User: The target is a winged helix-turn-helix transcriptional regulator from Methanosarcinaceae.

Target sequence: MEKKKLIVASNDDDYLRYFVIDKNLNEKERKILSLLRRSSCRHILIQLLNNPDLNNKDLSLAVGLSPSTISWNLNKLVEAGVIERKKTGRISNFTIIDPTAVVELLICYKESFLDTLVDSFIETWEFKNSK

Starting nanobody, numbered sequentially along the chain: QVQLQESGGGLVQAGGSLRLSCVASGRTSSANIMVWFRQAPGKERKFVAAILLERTGYAESVKGRFTISRDNAKNTVHLQMNSLKPEDTAVYYCHSFRYSSGESYWGKGTQVTVSS

Predicted complex (target, then binder):
């Protein structure tokens, strides 16, 4: 077998995504995917994947959105059950409930987001998880 | 840059079990999709099962009978095949696909023969 055959690579990618994700997507994963399609939610989730337990101020700086905009999106993510709020004193930190599911969806649907931050995240994440 | 080696094939009676292994060497990543395909004589290669991180997918014809798993510490993917039927007879191929690069790698295959 050769390292890479010239065959229908793009068709193979769609075929694998169907069998791994599309066919078996549950309600929770559909919610995660729908929120990932909103750029503000997607970028917050990417930041939380890179640095768990960030607060609103950290996310506002990292994503480049106002604190009120970040707070609004965080509330949507909490209400959807995608992230949880953890209070430490007067500060609320946020963490993703199922980070593996978020990473799986980012990888499998990366082409549909049209977002170079997704591409950069996946490349960095693959490097950290390669031997 | 990735080499895949399958093992565990053989001859088994209908109703029996086999466990296939695919060992990956070279530059590997847990973000690679790892796939089992099979090809019966004179037929097209068909999807069997795939794994990405913790998520698995199966062809309908093997669902409930076959289980794919991954041991990242050993860079090994397994296919546990239970309740084997003569129609499961095929060469089974391990396949690795990396989304970030589009790189695709294939093993040489292992023969599974299920006698009635």
């Amino acid at each position: 077998m050769e390292k890479k055959k010239l065959i229908v690579a793009s068709n193979d990618d769609d075929y694998l995504r169907y069998f791994v994700i599309d066919k078996n997507l549950n309600e929770k994963e559909r919610k995660i995917l729908s929120l990932l399609r909103r750029s503000s939610c997607r970028h917050i989730l990417i930041q939380l994947l890179n640095n768990p337990d960030l607060n609103n101020k950290d996310l506002s700086l990292a994503v480049g959105l106002s604190p009120s905009t970040i707070s609004w999106n965080l509330n949507k993510l909490v209400e959807a059950g995608v992230i949880e709020r953890k209070k430490t004193g007067r500060i609320s930190n946020f963490t993703i409930i199922d980070p593996t599911a978020v990473v799986e969806l980012l990888i499998c649907y990366k082409e549909s987001f049209l977002d170079t931050l997704v591409d950069s995240f996946i490349e960095t994440w693959e490097f950290k998880n390669s031997k | 840059q990735v080499q895949l080696q399958e093992s565990g094939g053989g001859l088994v009676q209908a109703g029996g079990s086999l466990r296939l292994s695919c060992v990956a060497s070279g530059r590997t990543s847990s973000a690679n999709i790892m796939v089992w395909f099979r090809q019966a004589p004179g037929k097209e290669r068909k999807f069997v099962a795939a794994i990405l991180l913790e998520r698995t997918g199966y062809a309908e014809s093997v669902k409930g009978r076959f289980t794919i798993s991954r041991d990242n510490a050993k860079n090994t993917v397994h296919l546990q095949m239970n309740s084997l039927k003569p129609e499961d007879t095929a060469v089974y191929y391990c396949h690795s696909f990396r989304y970030s690069s589009g790189e695709s790698y294939w093993g040489k295959g292992t023969q599974v023969t299920v006698s009635s």

All structures and binding outcomes here are computed predictions rather than measurements.

True or false: L53H/T56M/Y105W makes the nanobody a weaker binder.

Advisor: True, it is predicted to bind more weakly. In the starting design, binder Leu53 in CDR2 rests against target Thr100, Val103, Glu104 and Trp125, while binder Thr56 and Tyr105 make little or no contact. Polar histidine may suit that largely nonpolar patch less well, but the variant cannot be placed reliably on the target. The starting design remains the template, the best design so far.

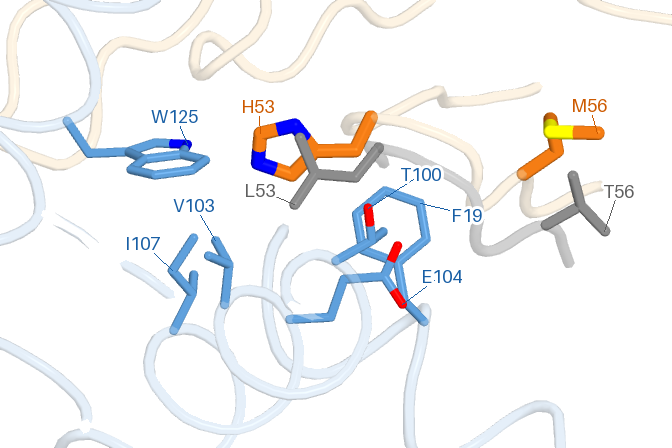
L53H/T56M near target Val103 and Trp125, with old side chains gray, new ones orange and target residues blue. The close-ups each come from a single predicted structure, whose polar contacts are dashed; only those that persist from model to model count as bonds in the text.

User: Would Y99R/S104E hurt how the binder sticks?

Advisor: No, it is predicted to help, and this becomes the template. In CDR3, binder Tyr99 hydrogen-bonds to target Asp13 and touches Ile107. Arg99 instead forms a salt bridge with target Glu111 and a hydrogen bond to the Ile107 backbone, which plausibly outweigh the like charge of nearby target Lys110. Binder position 104 has no stable contact before or after, but the mutations come together and the binder shifts, so arginine cannot take sole credit.

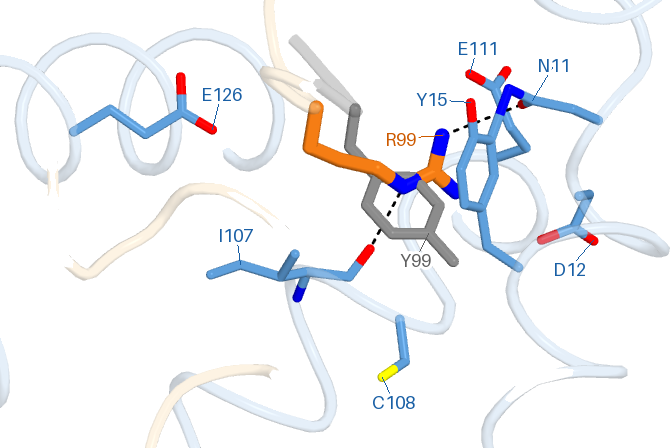
Y99R with target Ile107, Glu111 and Glu126.

User: Would L52R/L53F bind more weakly than the template, or more strongly?

Advisor: Far more weakly, by prediction, with no dependable binding position. In the template's CDR2, Leu52 lies against target Phe19 and Ile107, and Leu53 against the patch around target Val103 and Trp125. A charge at the first site and a bulky ring at the second may both fit poorly.

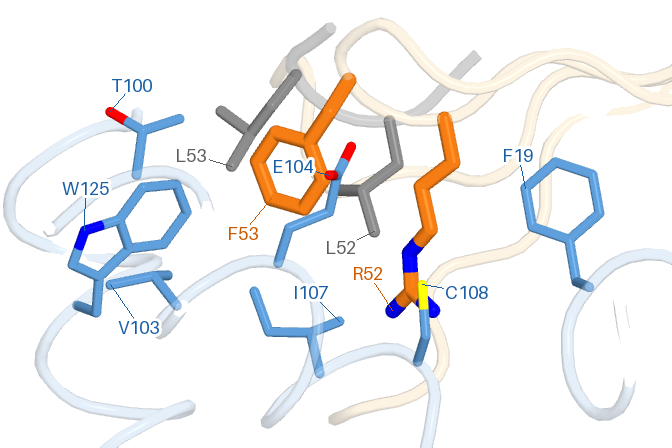
L52R/L53F with target Phe19, Val103, Ile107 and Trp125.

User: Does G57A/R99K/S100F still hold onto the target as well as before?

Advisor: No, its predicted hold is much poorer, and its placement is uncertain. Lysine keeps the charge of binder Arg99 but may not reproduce its hydrogen bonding. Phenylalanine removes the binder Ser100 hydroxyl that bonds to target Glu126. Binder Gly57 in CDR2 only grazes target Tyr18 and Phe19, though its flexibility could matter.

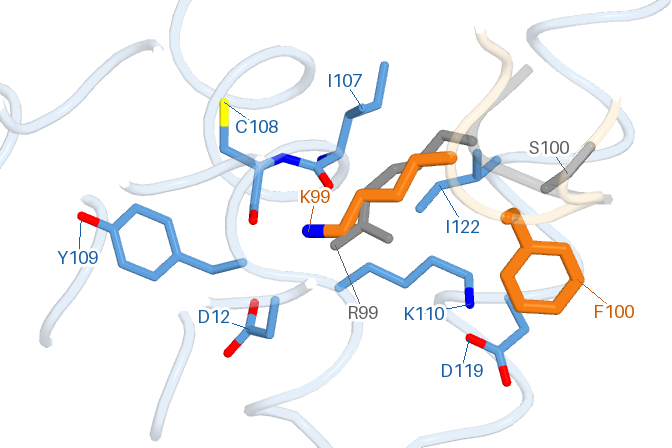
R99K/S100F, with the variant laid onto the template's pose, near target Ile107, Lys110 and Ile122.

User: After L53E/R99D, how well does the binder bind?

Advisor: Much less well, the prediction says, and no credible complex emerges. Judging from the template, binder Glu53 would bring a charge into a nonpolar patch beside acidic target Glu104. Binder Asp99 could turn the attraction to target Glu111 into repulsion.

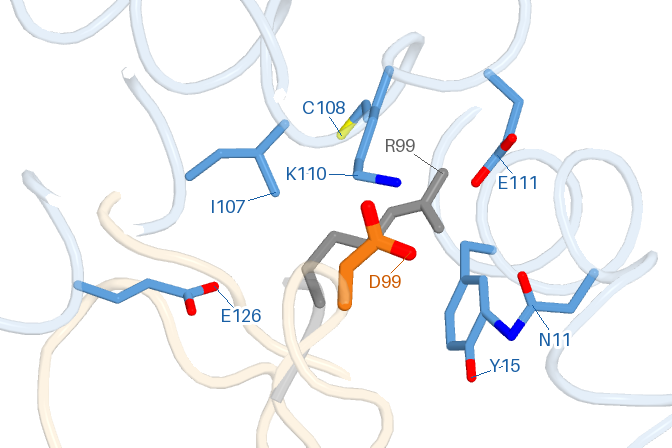
R99D, with the variant laid onto the template's pose, near target Lys110 and Glu111.

User: True or false: F97Y/R99Y weakens binding.

Advisor: True, predicted binding weakens. Binder Phe97 in CDR3 touches target Val8, a nonpolar contact that may not welcome a hydroxyl. Restoring binder Tyr99 gives up the salt bridge to target Glu111. The new contacts are too uncertain to show which matters more.

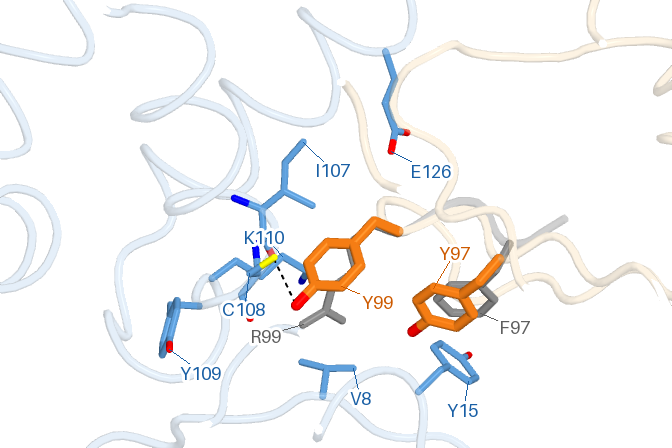
F97Y/R99Y with target Val8, Tyr15 and Ile107.

User: Would I33V/I51M/T56I hurt binding?

Advisor: Yes, it is predicted to hurt. In CDR1, binder Ile33 leans on target Tyr15, whereas the smaller Val33 only brushes target Leu16. In CDR2, Met51 loses a faint contact with target Phe19, and Ile56 gains a backbone hydrogen bond to target Asn24. Binder Leu53 also parts from target Thr100 and Val103, so the lost packing may outweigh the new bond.

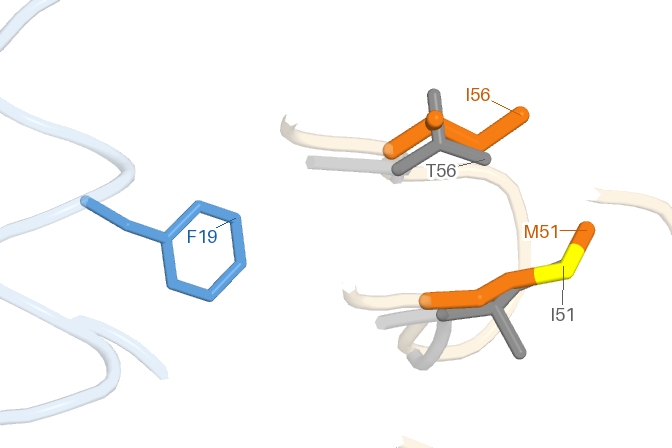
I51M/T56I with target Phe19.

User: Would L52D/G102K be weaker than the template, or stronger?

Advisor: Far weaker in the prediction, which finds no convincing placement. Binder Gly102 in CDR3 has no lasting target contact, so suspicion falls more on position 52. Short, charged aspartate is probably a poor substitute for leucine against target Phe19 and Ile107.

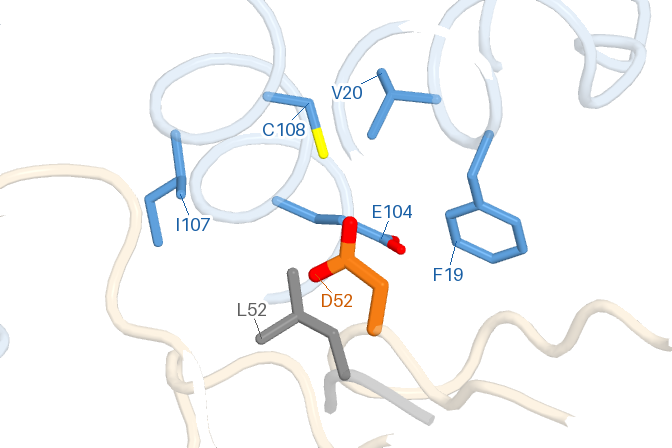
L52D with target Phe19, Glu104 and Ile107.

User: Does I33F/L53I hold on as well as the template?

Advisor: Yes, it is predicted to hold on even better, and both mutations carry forward. The binder shifts, and its Phe33 reaches target Leu16, Val20 and Ile107 in place of Tyr15. The larger ring plausibly covers this hydrophobic surface more fully. Binder Ile53 keeps leucine's contacts with target Val103, Glu104 and Trp125, though not Thr100. Neither mutation is tested alone.

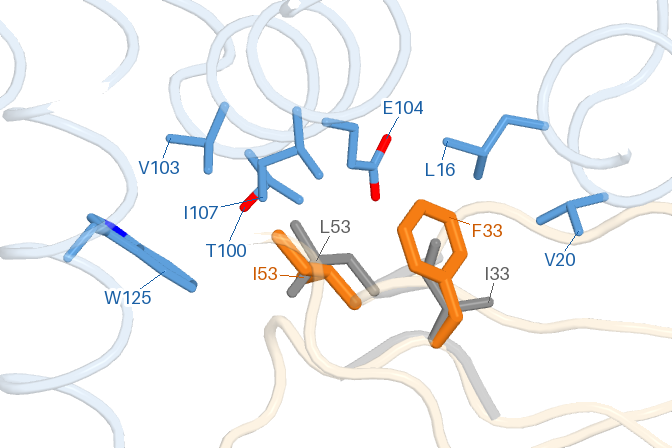
I33F/L53I with target Leu16, Val20, Val103, Ile107 and Trp125.

User: How well does it bind after L52R/S100F?

Advisor: Less well, as modelled, and in a different orientation. Binder position 52 trades target Ile107 for Phe19, Ile21 and a salt bridge with target Glu104. Binder position 100 loses its hydrogen bonds to target Glu126 and settles near target Leu25, Leu105 and Tyr109. These attractive new contacts apparently do not repay the loss of the old arrangement.

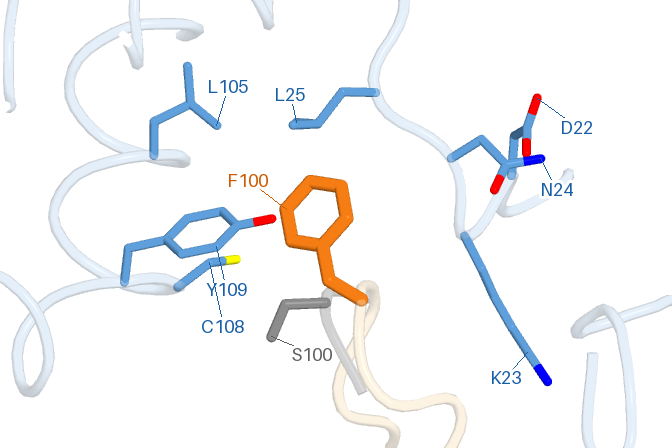
S100F, with the old binder laid onto the new pose, near target Leu25, Leu105 and Tyr109.

User: True or false: H95N/S100P makes it a weaker binder.

Advisor: True, and the predicted loss is large, leaving no trustworthy complex. Binder Ser100 bonds to target Glu126 through both backbone and side chain. Proline has neither an amide hydrogen nor a hydroxyl, which could explain the loss. Binder His95, at the base of CDR3, only skims target Tyr15, but its mutation may contribute.

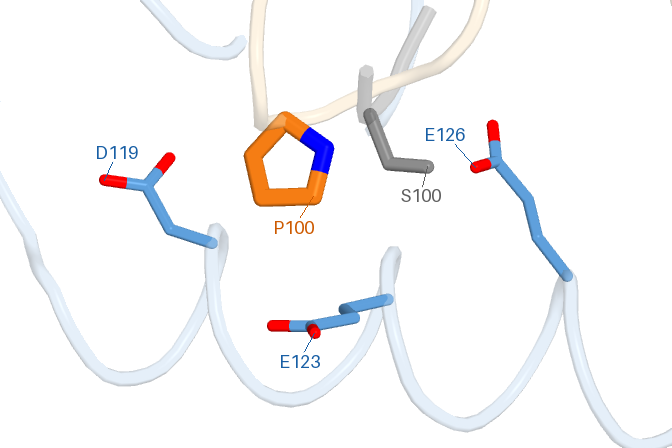
S100P with target Asp119, Glu123 and Glu126.

User: Would A31I/H95F hurt how it sticks?

Advisor: Yes, it is predicted to hurt badly. Binder Ala31 in CDR1 nestles against target Trp125 and Glu126, whereas Ile31 finds no stable contact, suggesting that there is little room here. Binder Phe95 makes fuller contact with target Tyr15 than histidine does, but the nanobody shifts, and its Thr28 loses a backbone hydrogen bond with target Lys131.

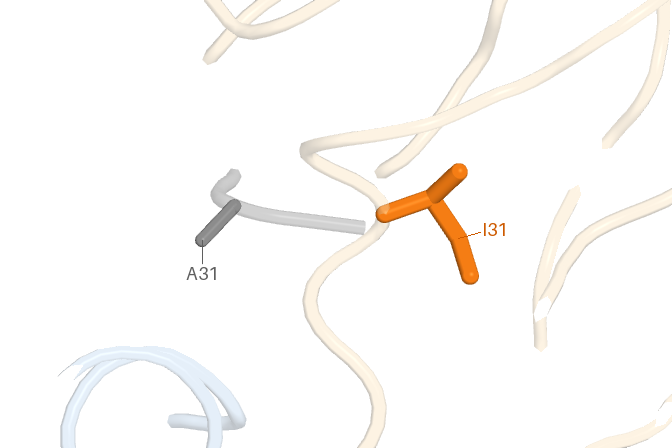
A31I, with the old binder laid onto the new pose and no target residue close enough to draw.

User: Would L52F/G57S bind more weakly or more strongly?

Advisor: More weakly, according to the prediction. Binder Phe52 keeps target Ile107 and adds Glu104 and Cys108, while binder Ser57 gains a hydrogen bond to the target Phe19 backbone. Binder Arg55 stops pressing against target Glu104, but the contacts do not clearly explain the decline.

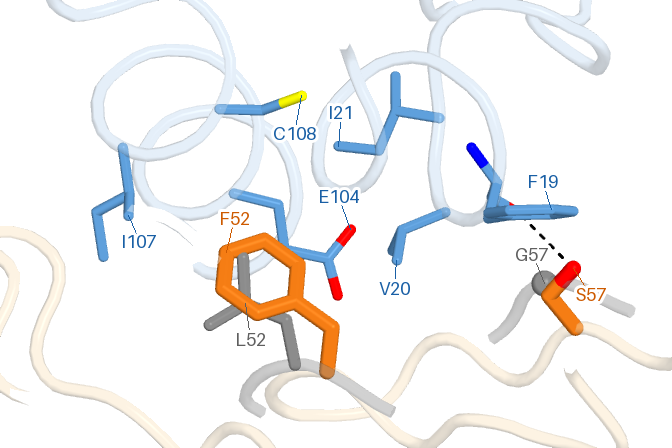
L52F/G57S with target Phe19, Glu104, Ile107 and Cys108.

User: Does S29D/L52M/F97V still hold on as well?

Advisor: No, it is expected to hold on less well. Binder Met52 spreads beyond target Ile107 to Phe19, Glu104 and Cys108, and binder Val97 meets target Tyr15. However, Asp29 in CDR1 lacks serine's hydrogen bond to the target Glu126 backbone. As the binder moves, its Thr28, Ala31 and framework Phe47 also lose contacts, which may outweigh the gains.

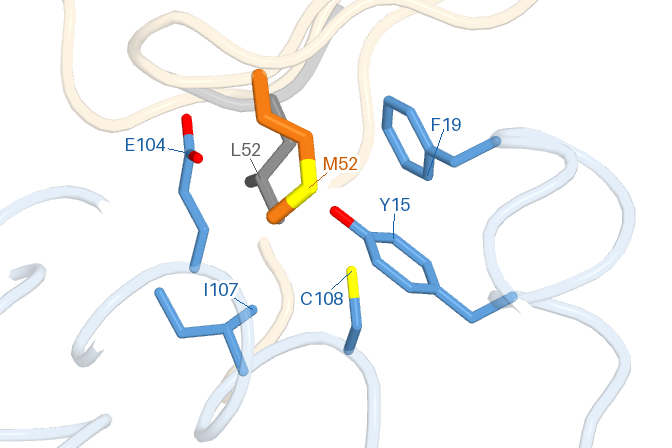
L52M with target Phe19, Glu104, Ile107 and Cys108.

User: After S30L/R98Q, how well does it bind?

Advisor: Far less well, by prediction. Binder Ser30 in CDR1 lightly touches target Trp125 and Asn129, and Leu30 loses even that. Gln98 in CDR3, like arginine, only grazes target Glu126, but lacks the complementary charge. The binder shifts and its Ala31 leaves target Trp125 and Glu126, so the damage may be largely indirect.

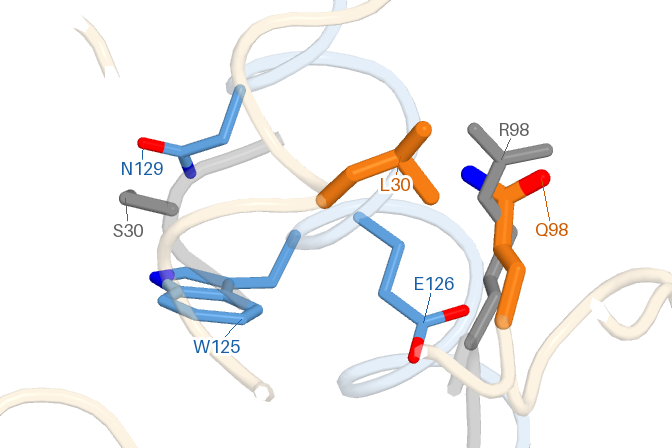
S30L/R98Q with target Trp125, Glu126 and Asn129.

User: True or false: S29H/S30Y/F97L weakens binding.

Advisor: False, predicted binding strengthens, and this becomes the template. Binder Tyr30 turns a glancing touch into packing against target Trp125 and Asn129, a surface that may suit a flat ring. Binder Leu97 likewise engages target Tyr15 more fully. With a shift in position, binder Arg98 gains a salt bridge to target Glu126 and a hydrogen bond to Ser130. Together these seem to compensate for binder His29 losing serine's contacts and Thr28 losing its bond to target Lys131.

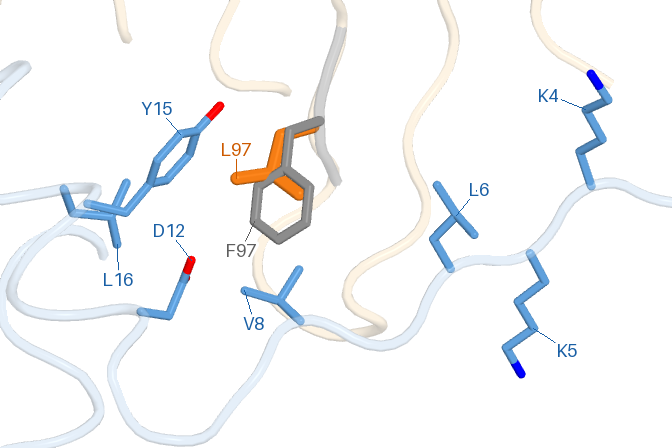
F97L with target Val8, Tyr15 and Leu16.

User: Would L52S/R99Y/E104S hurt binding?

Advisor: Yes, a large loss is predicted. Binder Ser52 exchanges hydrophobic contact with target Ile107 for a hydrogen bond to target Glu104. Binder Tyr99 still touches target Ile107 but loses the bond to its backbone and the salt bridge to Glu111. Mutating the binder's own Glu104 removes faint contacts with target Lys4, Leu6 and Val8. The binder shifts, and any of these changes could contribute.

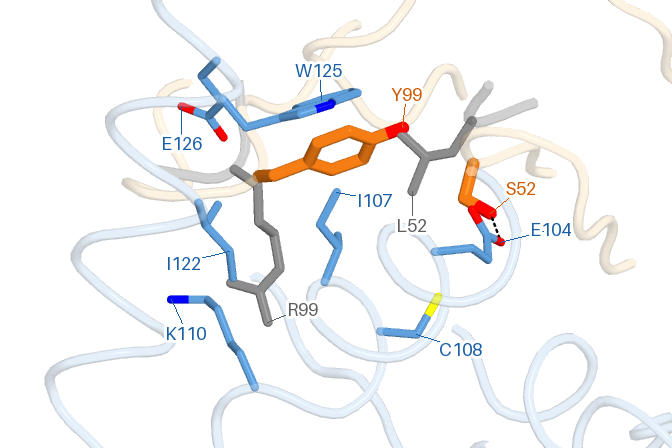
L52S/R99Y with target Glu104, Ile107, Trp125 and Glu126.

User: Which design is best overall?

Advisor: The one combining Y99R/S104E, I33F/L53I and S29H/S30Y/F97L. It is predicted to bind far better than the start, with moderate confidence in its interface.

Final sequence: QVQLQESGGGLVQAGGSLRLSCVASGRTHYANFMVWFRQAPGKERKFVAAILIERTGYAESVKGRFTISRDNAKNTVHLQMNSLKPEDTAVYYCHSLRRSSGEEYWGKGTQVTVSS

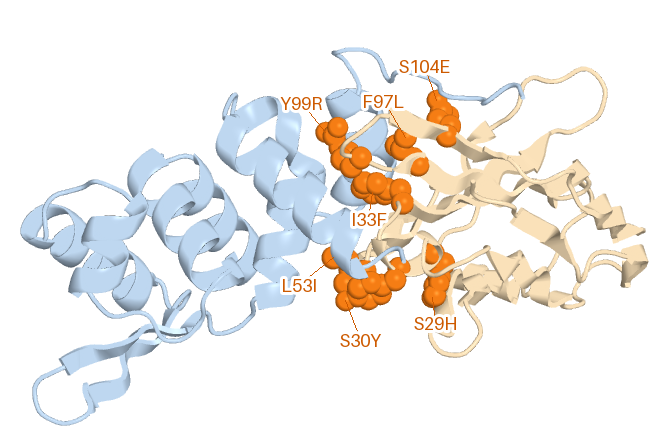
The whole final complex, with the target pale blue, the binder pale orange and side chains that differ from the start as orange spheres.

User: What does this target want from a binder?

Advisor: The predictions favor a hydrophobic center bordered by well-placed polar contacts, although each preference is inferred from grouped mutations. At the center, binder Phe33 covers target Leu16, Ile107 and Cys108. Medium aliphatic side chains suit binder positions 52 and 53, with leucine against target Ile107 and isoleucine against target Val103 and Trp125. Binder Leu97, Phe37, Phe47 and Ala50 cover the target's aromatic Tyr15, Tyr18 and Phe19.

Along the target helix bearing Trp125 and Asn129, the predictions favor an aromatic residue at binder position 30 and a small one at 31. The target's acidic residues call for arginines and hydrogen-bond donors: binder Arg55 pairs with target Glu29, Arg99 with target Glu111, and Arg98 and Ser100 with target Glu126.

They disfavor variants with charged, polar or larger residues at binder positions 52 and 53, bulk at 31, or replacements for Arg98, Arg99 or Ser100. Added contacts alone do not ensure better predicted binding, and the favored designs gain theirs while keeping both the hydrophobic center and its polar anchors.